# A nanobody against an ArsR-family regulator

The surface covered by this nanobody ran from a proline-containing loop, across neighbouring β-strands, to the start of a helix. It belonged to a bacterial DNA-binding transcriptional regulator of the ArsR family. All structures and outcomes described here came from prediction, and none was measured.

Target sequence: MAQYSAELDGVFVALADPTRRGVIRRLGQGPTSVGDLAREFPMTLPSFMKHVRTLESNGLIHTVKSGRVRTCVLNRERLALVDDWLGEQRRLWEARTDRLERLVTEHLATEHLVAEQPVTEQPVTEQPVTERLIDDPEENR

Starting nanobody: QVQLQESGGGLVQAGGSLRLSCAASGSDSDIGQAGWYRQAPGKQREFVAISQKDVEAVAGSVKGRFTISRDNAKNTVYLQMNSLEPEDTAVYYCNVLVDKRFYWGQGTQVTVSA

The predicted pose of the binder on its target:
Amino acid sequence: MAQYSAELDGVFVALADPTRRGVIRRLGQGPTSVGDLAREFPMTLPSFMKHVRTLESNGLIHTVKSGRVRTCVLNRERLALVDDWLGEQRRLWEARTDRLERLVTEHLATEHLVAEQPVTEQPVTEQPVTERLIDDPEENR
Amino acid sequence: QVQLQESGGGLVQAGGSLRLSCAASGSDSDIGQAGWYRQAPGKQREFVAISQKDVEAVAGSVKGRFTISRDNAKNTVYLQMNSLEPEDTAVYYCNVLVDKRFYWGQGTQVTVSA
């Protein structure tokens, strides 16, 4: 648990830079040498290597040297931590919105309004009879 | 539904070898990224090895001693551990990407006696 939180923090630190996000995007296409990566970014090699070290120290990439070539490998599992966290936040936000939407829909139905209400159009979820709109948390990820 | 079966751990004397296995079942898809991690008592989980698109990397502390490999026909990932040291004692976890999701093994105890 504590390590999971520290790991997530490291991913956010690593992602808080446009160059590092660009490196990650490129490595999403497959492992790539440091030399090939460096040519894609407008900076000196020492400056680029600072980014590589930051990514590696936070676990987003690993490197392997074979002969003169150092190859970067993206650790997609480390990125999944952010995706999981964001998905959970979105799921929680959507559950609150769905509950509010259900309350408005039930209010309009109870007033027996014919189609004259100025209405908010809403995708009604299949959870109208309970307060627990988030009983199926996996569907929003 | 993907299930992981880990095996190959146990007790071994320093200098010995073990081969851990992690077999994925319950999906038609091949394993994508695969990795091994370990956690010693009172320590944080640490990276051991990763395999992606025929490129393998291992942690510096195990370089030259540990090798990750896979057999795609069996959807199985291996960690060959040679020249084991007492400091390698930990619970080892496999981690695999199948069908765009990551799965973790239950953990396999490896104990290296002096």

Residues are numbered sequentially along each chain, not by an antibody scheme. Each mutant was built on the best design so far, the current lead, and compared with it.

## The helix and strand faces

F102N had a strongly negative predicted effect. In the starting design, Phe102 of CDR3 lay against the target's helical residues Arg76 and Glu77. Both have hydrocarbon stems that a ring can cover, and the small, polar asparagine probably covered them poorly. The mutant could not be placed reliably on the target.

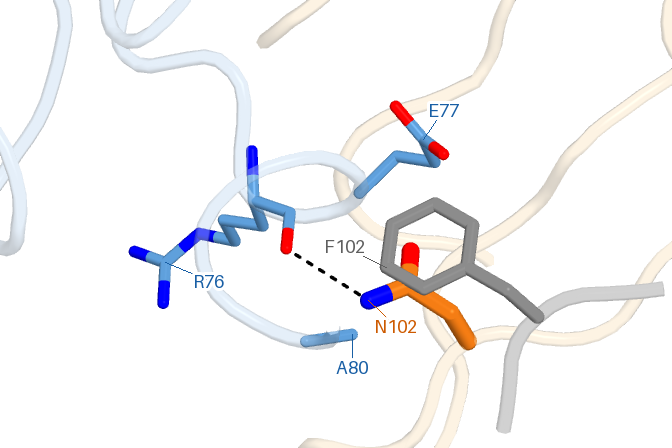
F102N beside target Arg76, Glu77 and Ala80, with the old side chain gray, the new one orange and target residues blue. In every panel, a dashed line is a polar contact in that particular model; the discussion ignores those that don't recur across predictions.

The predicted effect of F102Y was also strongly negative. Tyrosine kept the ring that had met target Arg76 and Glu77, yet no dependable binding mode emerged. The site may have lacked room, or a hydrogen-bonding partner, for the added hydroxyl.

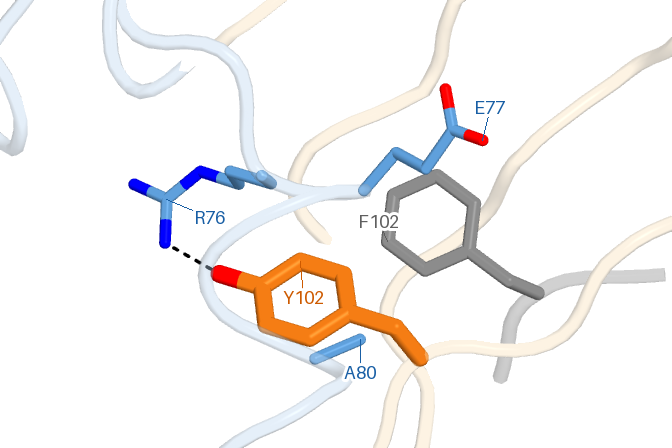
F102Y with target Arg76, Glu77 and Ala80.

In CDR2, I50F had a large negative effect on predicted binding. Ile50 had rested against target His62 and Asn75. The mutant's position was uncertain, perhaps because a broad, rigid ring could not occupy the same space.

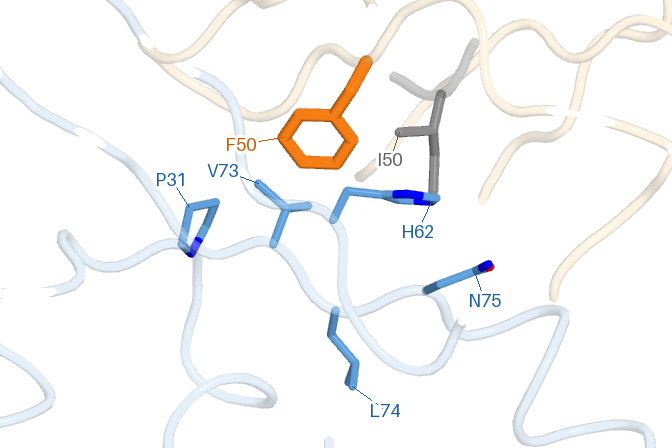
I50F among target Pro31, His62, Val73, Leu74 and Asn75.

For A57S, the prediction was sharply negative and gave no settled complex. Ala57 of CDR2 had made a nonpolar contact with Val64 on a target strand. A hydroxyl there would have to give up water without gaining a hydrogen bond from valine, a plausible cost.

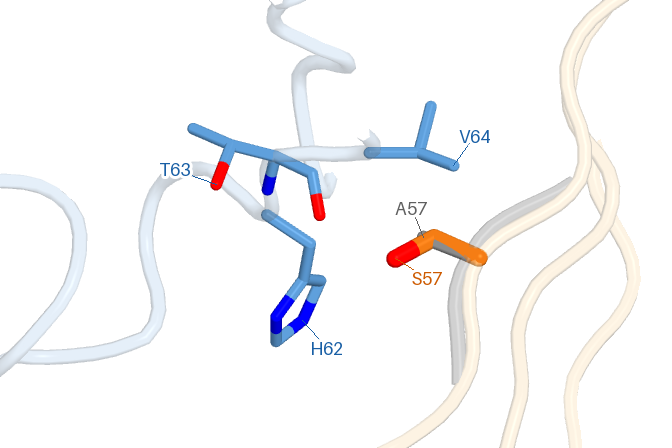
A57S laid onto the earlier design's pose, near target His62, Thr63 and Val64.

N95H likewise had a strongly negative predicted effect. Asn95, at the base of CDR3, had only grazed target Glu77, which hardly explained the loss of a well-defined complex. The larger histidine may have crowded the neighbouring binder residues.

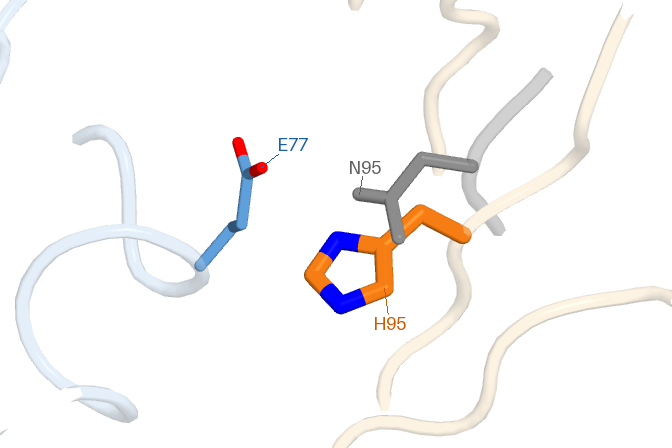
N95H and target Glu77.

With F102W, the predicted effect was again heavily negative, and the nanobody found no clear position. A smaller, a hydroxylated and now a larger side chain had all fared badly. This suggested that the surface of target Arg76 and Glu77 favored both the size and the nonpolar edge of phenylalanine.

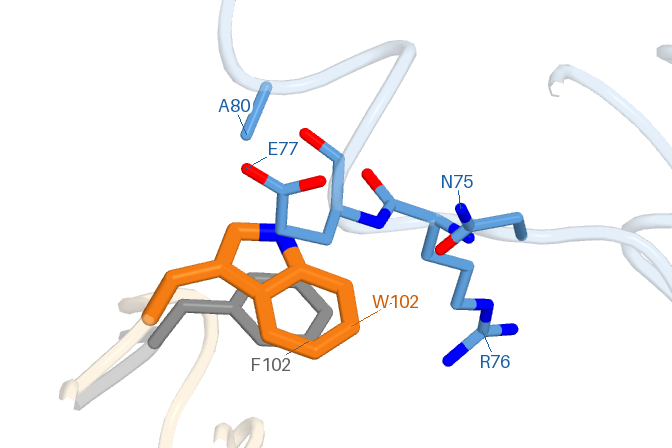
F102W laid onto the earlier design's pose, beside target Asn75, Arg76, Glu77 and Ala80.

I50V produced a large negative change in predicted binding, leaving the complex unresolved. Valine kept the branching of isoleucine but lacked one carbon, which may have been needed to reach target His62 and Asn75.

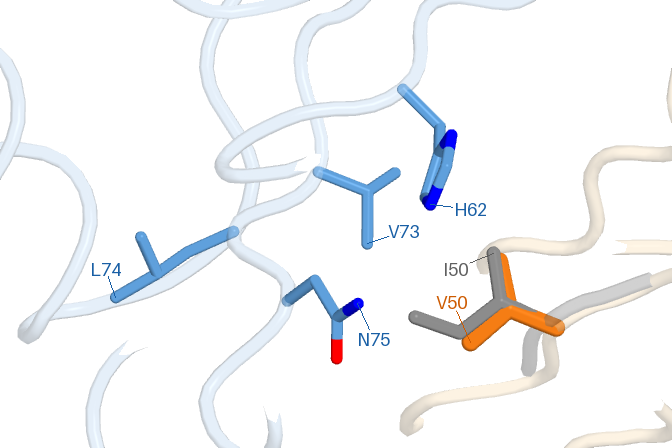
I50V laid onto the earlier design's pose, with target His62, Val73, Leu74 and Asn75.

The predicted effect of I50A was strongly negative too, with no reliable arrangement of the chains. Alanine probably left a gap beside target His62 and Asn75. Together, the mutations at binder position 50 pointed to a close fit that tolerated neither more bulk nor less.

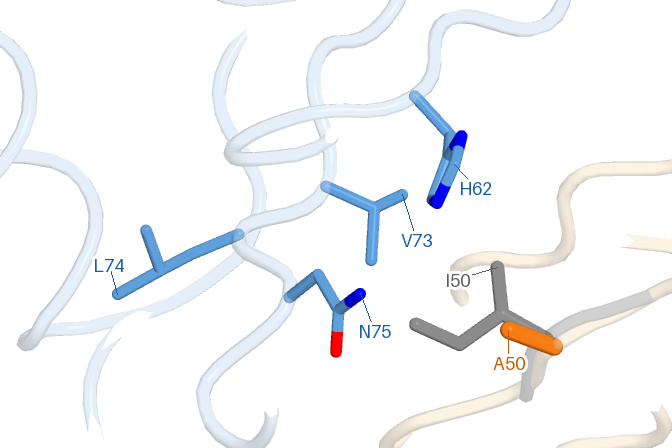
I50A laid onto the earlier design's pose, with target His62, Val73, Leu74 and Asn75.

## The segment from Val73 to Arg76

Q52I had a markedly negative predicted effect. Gln52 of CDR2 had touched target Val73 and hydrogen-bonded to the backbone of Leu74. Isoleucine could not make that bond, and it also branches close to the main chain. Without a trustworthy complex, the effects of chemistry and shape could not be separated.

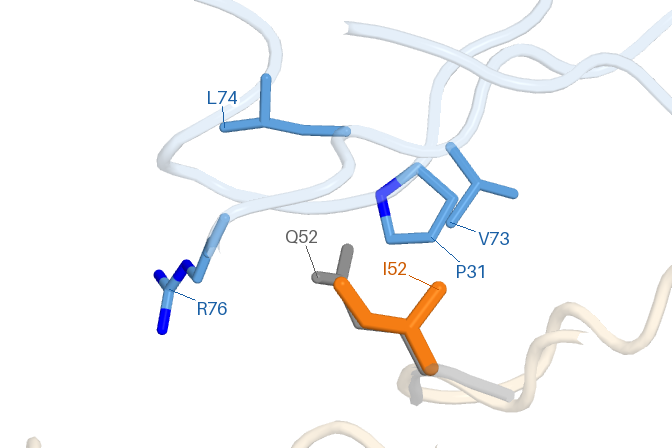
Q52I laid onto the earlier design's pose, near target Pro31, Val73, Leu74 and Arg76.

In CDR1, Q33H gave a strongly negative prediction and no convincing placement. Gln33 had lain against target Asn75 and Arg76, hydrogen-bonding to the former and to the backbone of the latter. Histidine is also polar, but its ring probably could not reproduce the geometry of the flexible amide.

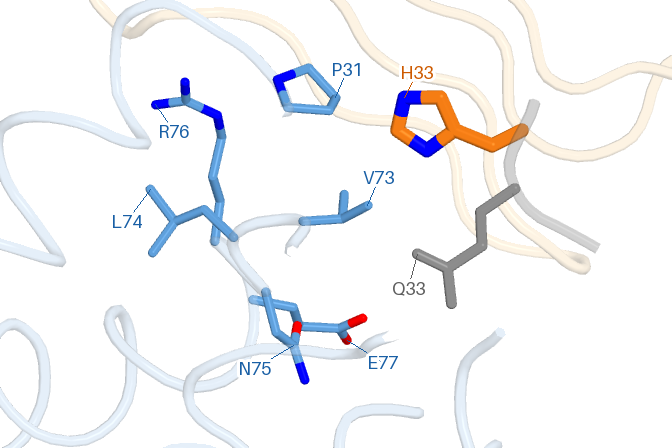
Q33H amid target Pro31 and the stretch from Val73 to Glu77.

L97F had a large negative predicted effect, and the binding mode became uncertain. Leu97 of CDR3 had merely brushed target Arg76, so the contacts offered little explanation. The ring may have disturbed the CDR3 loop. The starting design remained the current lead.

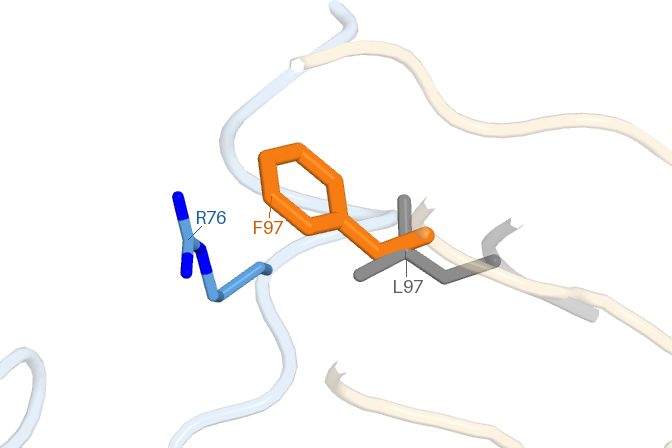
L97F and target Arg76.

## CDR2 beside the Pro31 loop

The predicted effect of K53W was positive. Lys53 had hydrogen-bonded to the backbone of target Gln29 and touched Pro31. Trp53 gave up that bond and instead spread across Gln29, Gly30 and Pro31, while binder Gln52 gained contact with target Arg76. Glycine leaves the backbone exposed and proline offers a nonpolar ring, so this loop probably suited a flat indole. The mutant became the current lead.

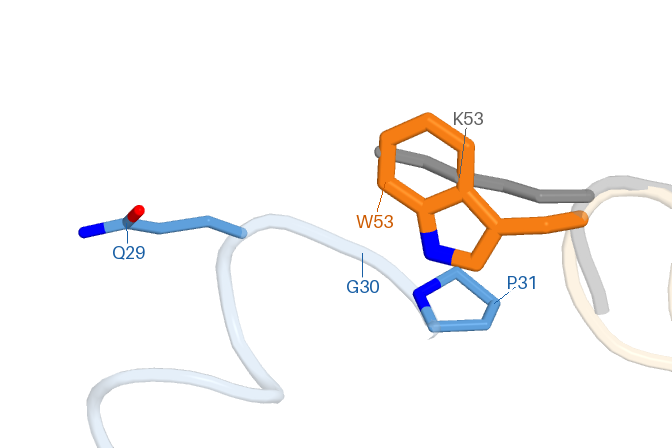
K53W at target Gln29, Gly30 and Pro31.

Added to that lead, Q52Y had a positive predicted effect and was carried forward. Tyr52 kept the contacts with target Val73 and Arg76 but lost the hydrogen bond to the Leu74 backbone. Its ring plausibly covered the valine and arginine better than glutamine had. The bond was therefore dispensable, at least alongside Trp53, which suggested that shape had contributed to the result with isoleucine.

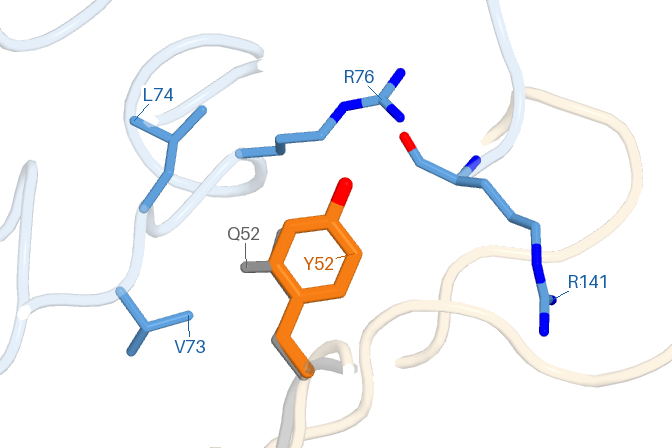
Q52Y with target Val73, Leu74, Arg76 and Arg141.

Y52E had a negative predicted effect. Glu52 formed a salt bridge with target Arg76 and touched Pro31, but no longer covered Val73. Binder Gln33 and Tyr37 both lost their hydrogen bonds to target Asn75. Gln33 instead bonded to the Leu74 backbone, and binder Val55 reached target Thr71. The new contacts apparently did not repay the loss of the ring and the Asn75 network, so Tyr52 stayed.

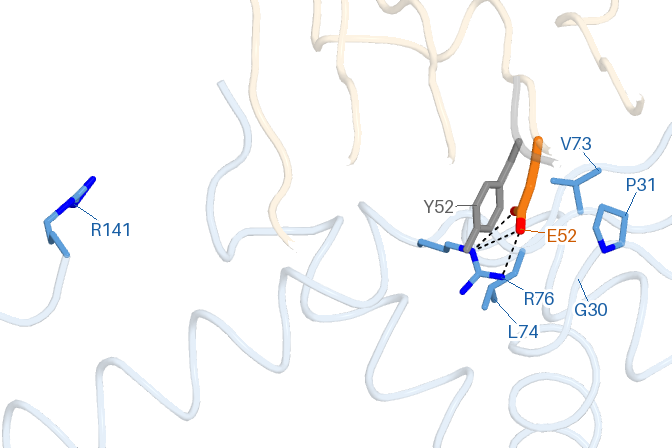
Y52E with target Gly30, Pro31, Val73, Leu74, Arg76 and Arg141.

## CDR3, CDR1 and the target's tail

For K100Y, the predicted effect was negative. Lys100 of CDR3 had only skimmed Asn140 in the target's tail, and Tyr100 found no lasting partner, although binder Leu97 gained contact with target Arg76. These changes did not explain the decline, but losing a positive charge near an acidic tail may have contributed.

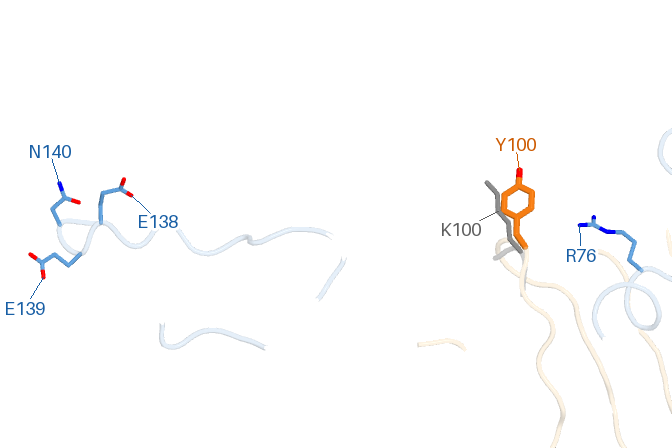
K100Y near target Arg76, Glu138, Glu139 and Asn140.

I31Y had a strongly negative predicted effect, although neither side chain at this CDR1 position made a persistent target contact. Binder Gln33 lost its packing against target Arg76, while binder Leu97 gained contact there. The effect was probably indirect, with Ile31 helping to hold CDR1 in the shape that positioned Gln33.

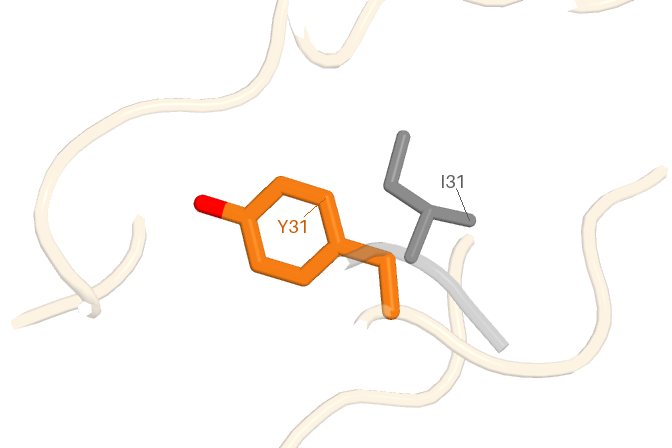
I31Y, with no target residue close enough to be drawn.

The predicted effect of R101F was essentially neutral. Arg101 of CDR3 had formed a salt bridge with target Glu138 in the starting design but had no steady partner in the current lead. Phe101 lay against target Arg132, in a tail that may be too mobile to reward such a contact. The mutation was not kept.

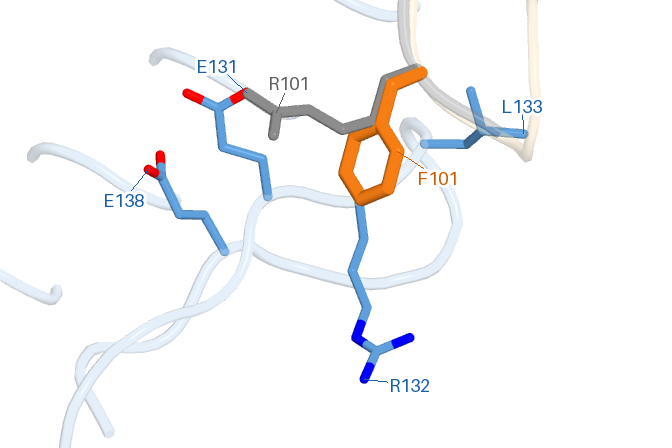
R101F near target Glu131, Arg132, Leu133 and Glu138.

## The complete interface

The best design was Q52Y+K53W. Its predicted binding was far better than that of the starting nanobody, and its interface was modelled with confidence.

Final nanobody: QVQLQESGGGLVQAGGSLRLSCAASGSDSDIGQAGWYRQAPGKQREFVAISYWDVEAVAGSVKGRFTISRDNAKNTVYLQMNSLEPEDTAVYYCNVLVDKRFYWGQGTQVTVSA

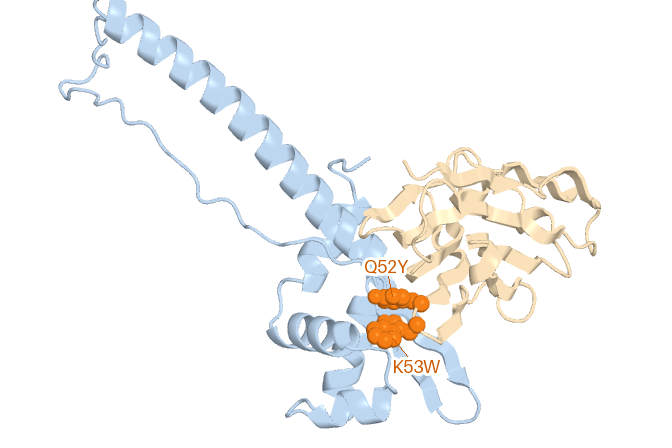
The final complex, with the target pale blue, the binder pale orange and the side chains that differ from the start shown as orange spheres.

The predictions favored aromatic side chains at the tip of CDR2: tryptophan at binder position 53 over the target's Gln29–Pro31 loop, and tyrosine at 52 against Val73 and Arg76. At these sites, broad packing outperformed the backbone hydrogen bonds and the salt bridge made by the alternatives.

Elsewhere, they favored closely fitted side chains. These were isoleucine at binder position 50 against target His62 and Asn75, alanine at 57 against Val64, and phenylalanine at 102 against Arg76, Glu77 and Ala80. Target Asn75 anchored the polar network, with hydrogen bonds to binder Gln33 and Tyr37. Binder Phe47, Val55 and Trp104 added packing, though they and Tyr37 were never varied.

The changes to avoid, on these predictions, were resizing binder residues 50 or 102, adding a hydroxyl at 57 or 102, replacing the amide at 33 with histidine, and putting isoleucine or glutamate at 52. Rings at binder positions 31, 95, 97 and 100 were also disfavored, and a new contact with the target's tail brought no gain. Added bulk was favored only where it covered the Pro31 loop or the adjoining Val73 and Arg76 surface.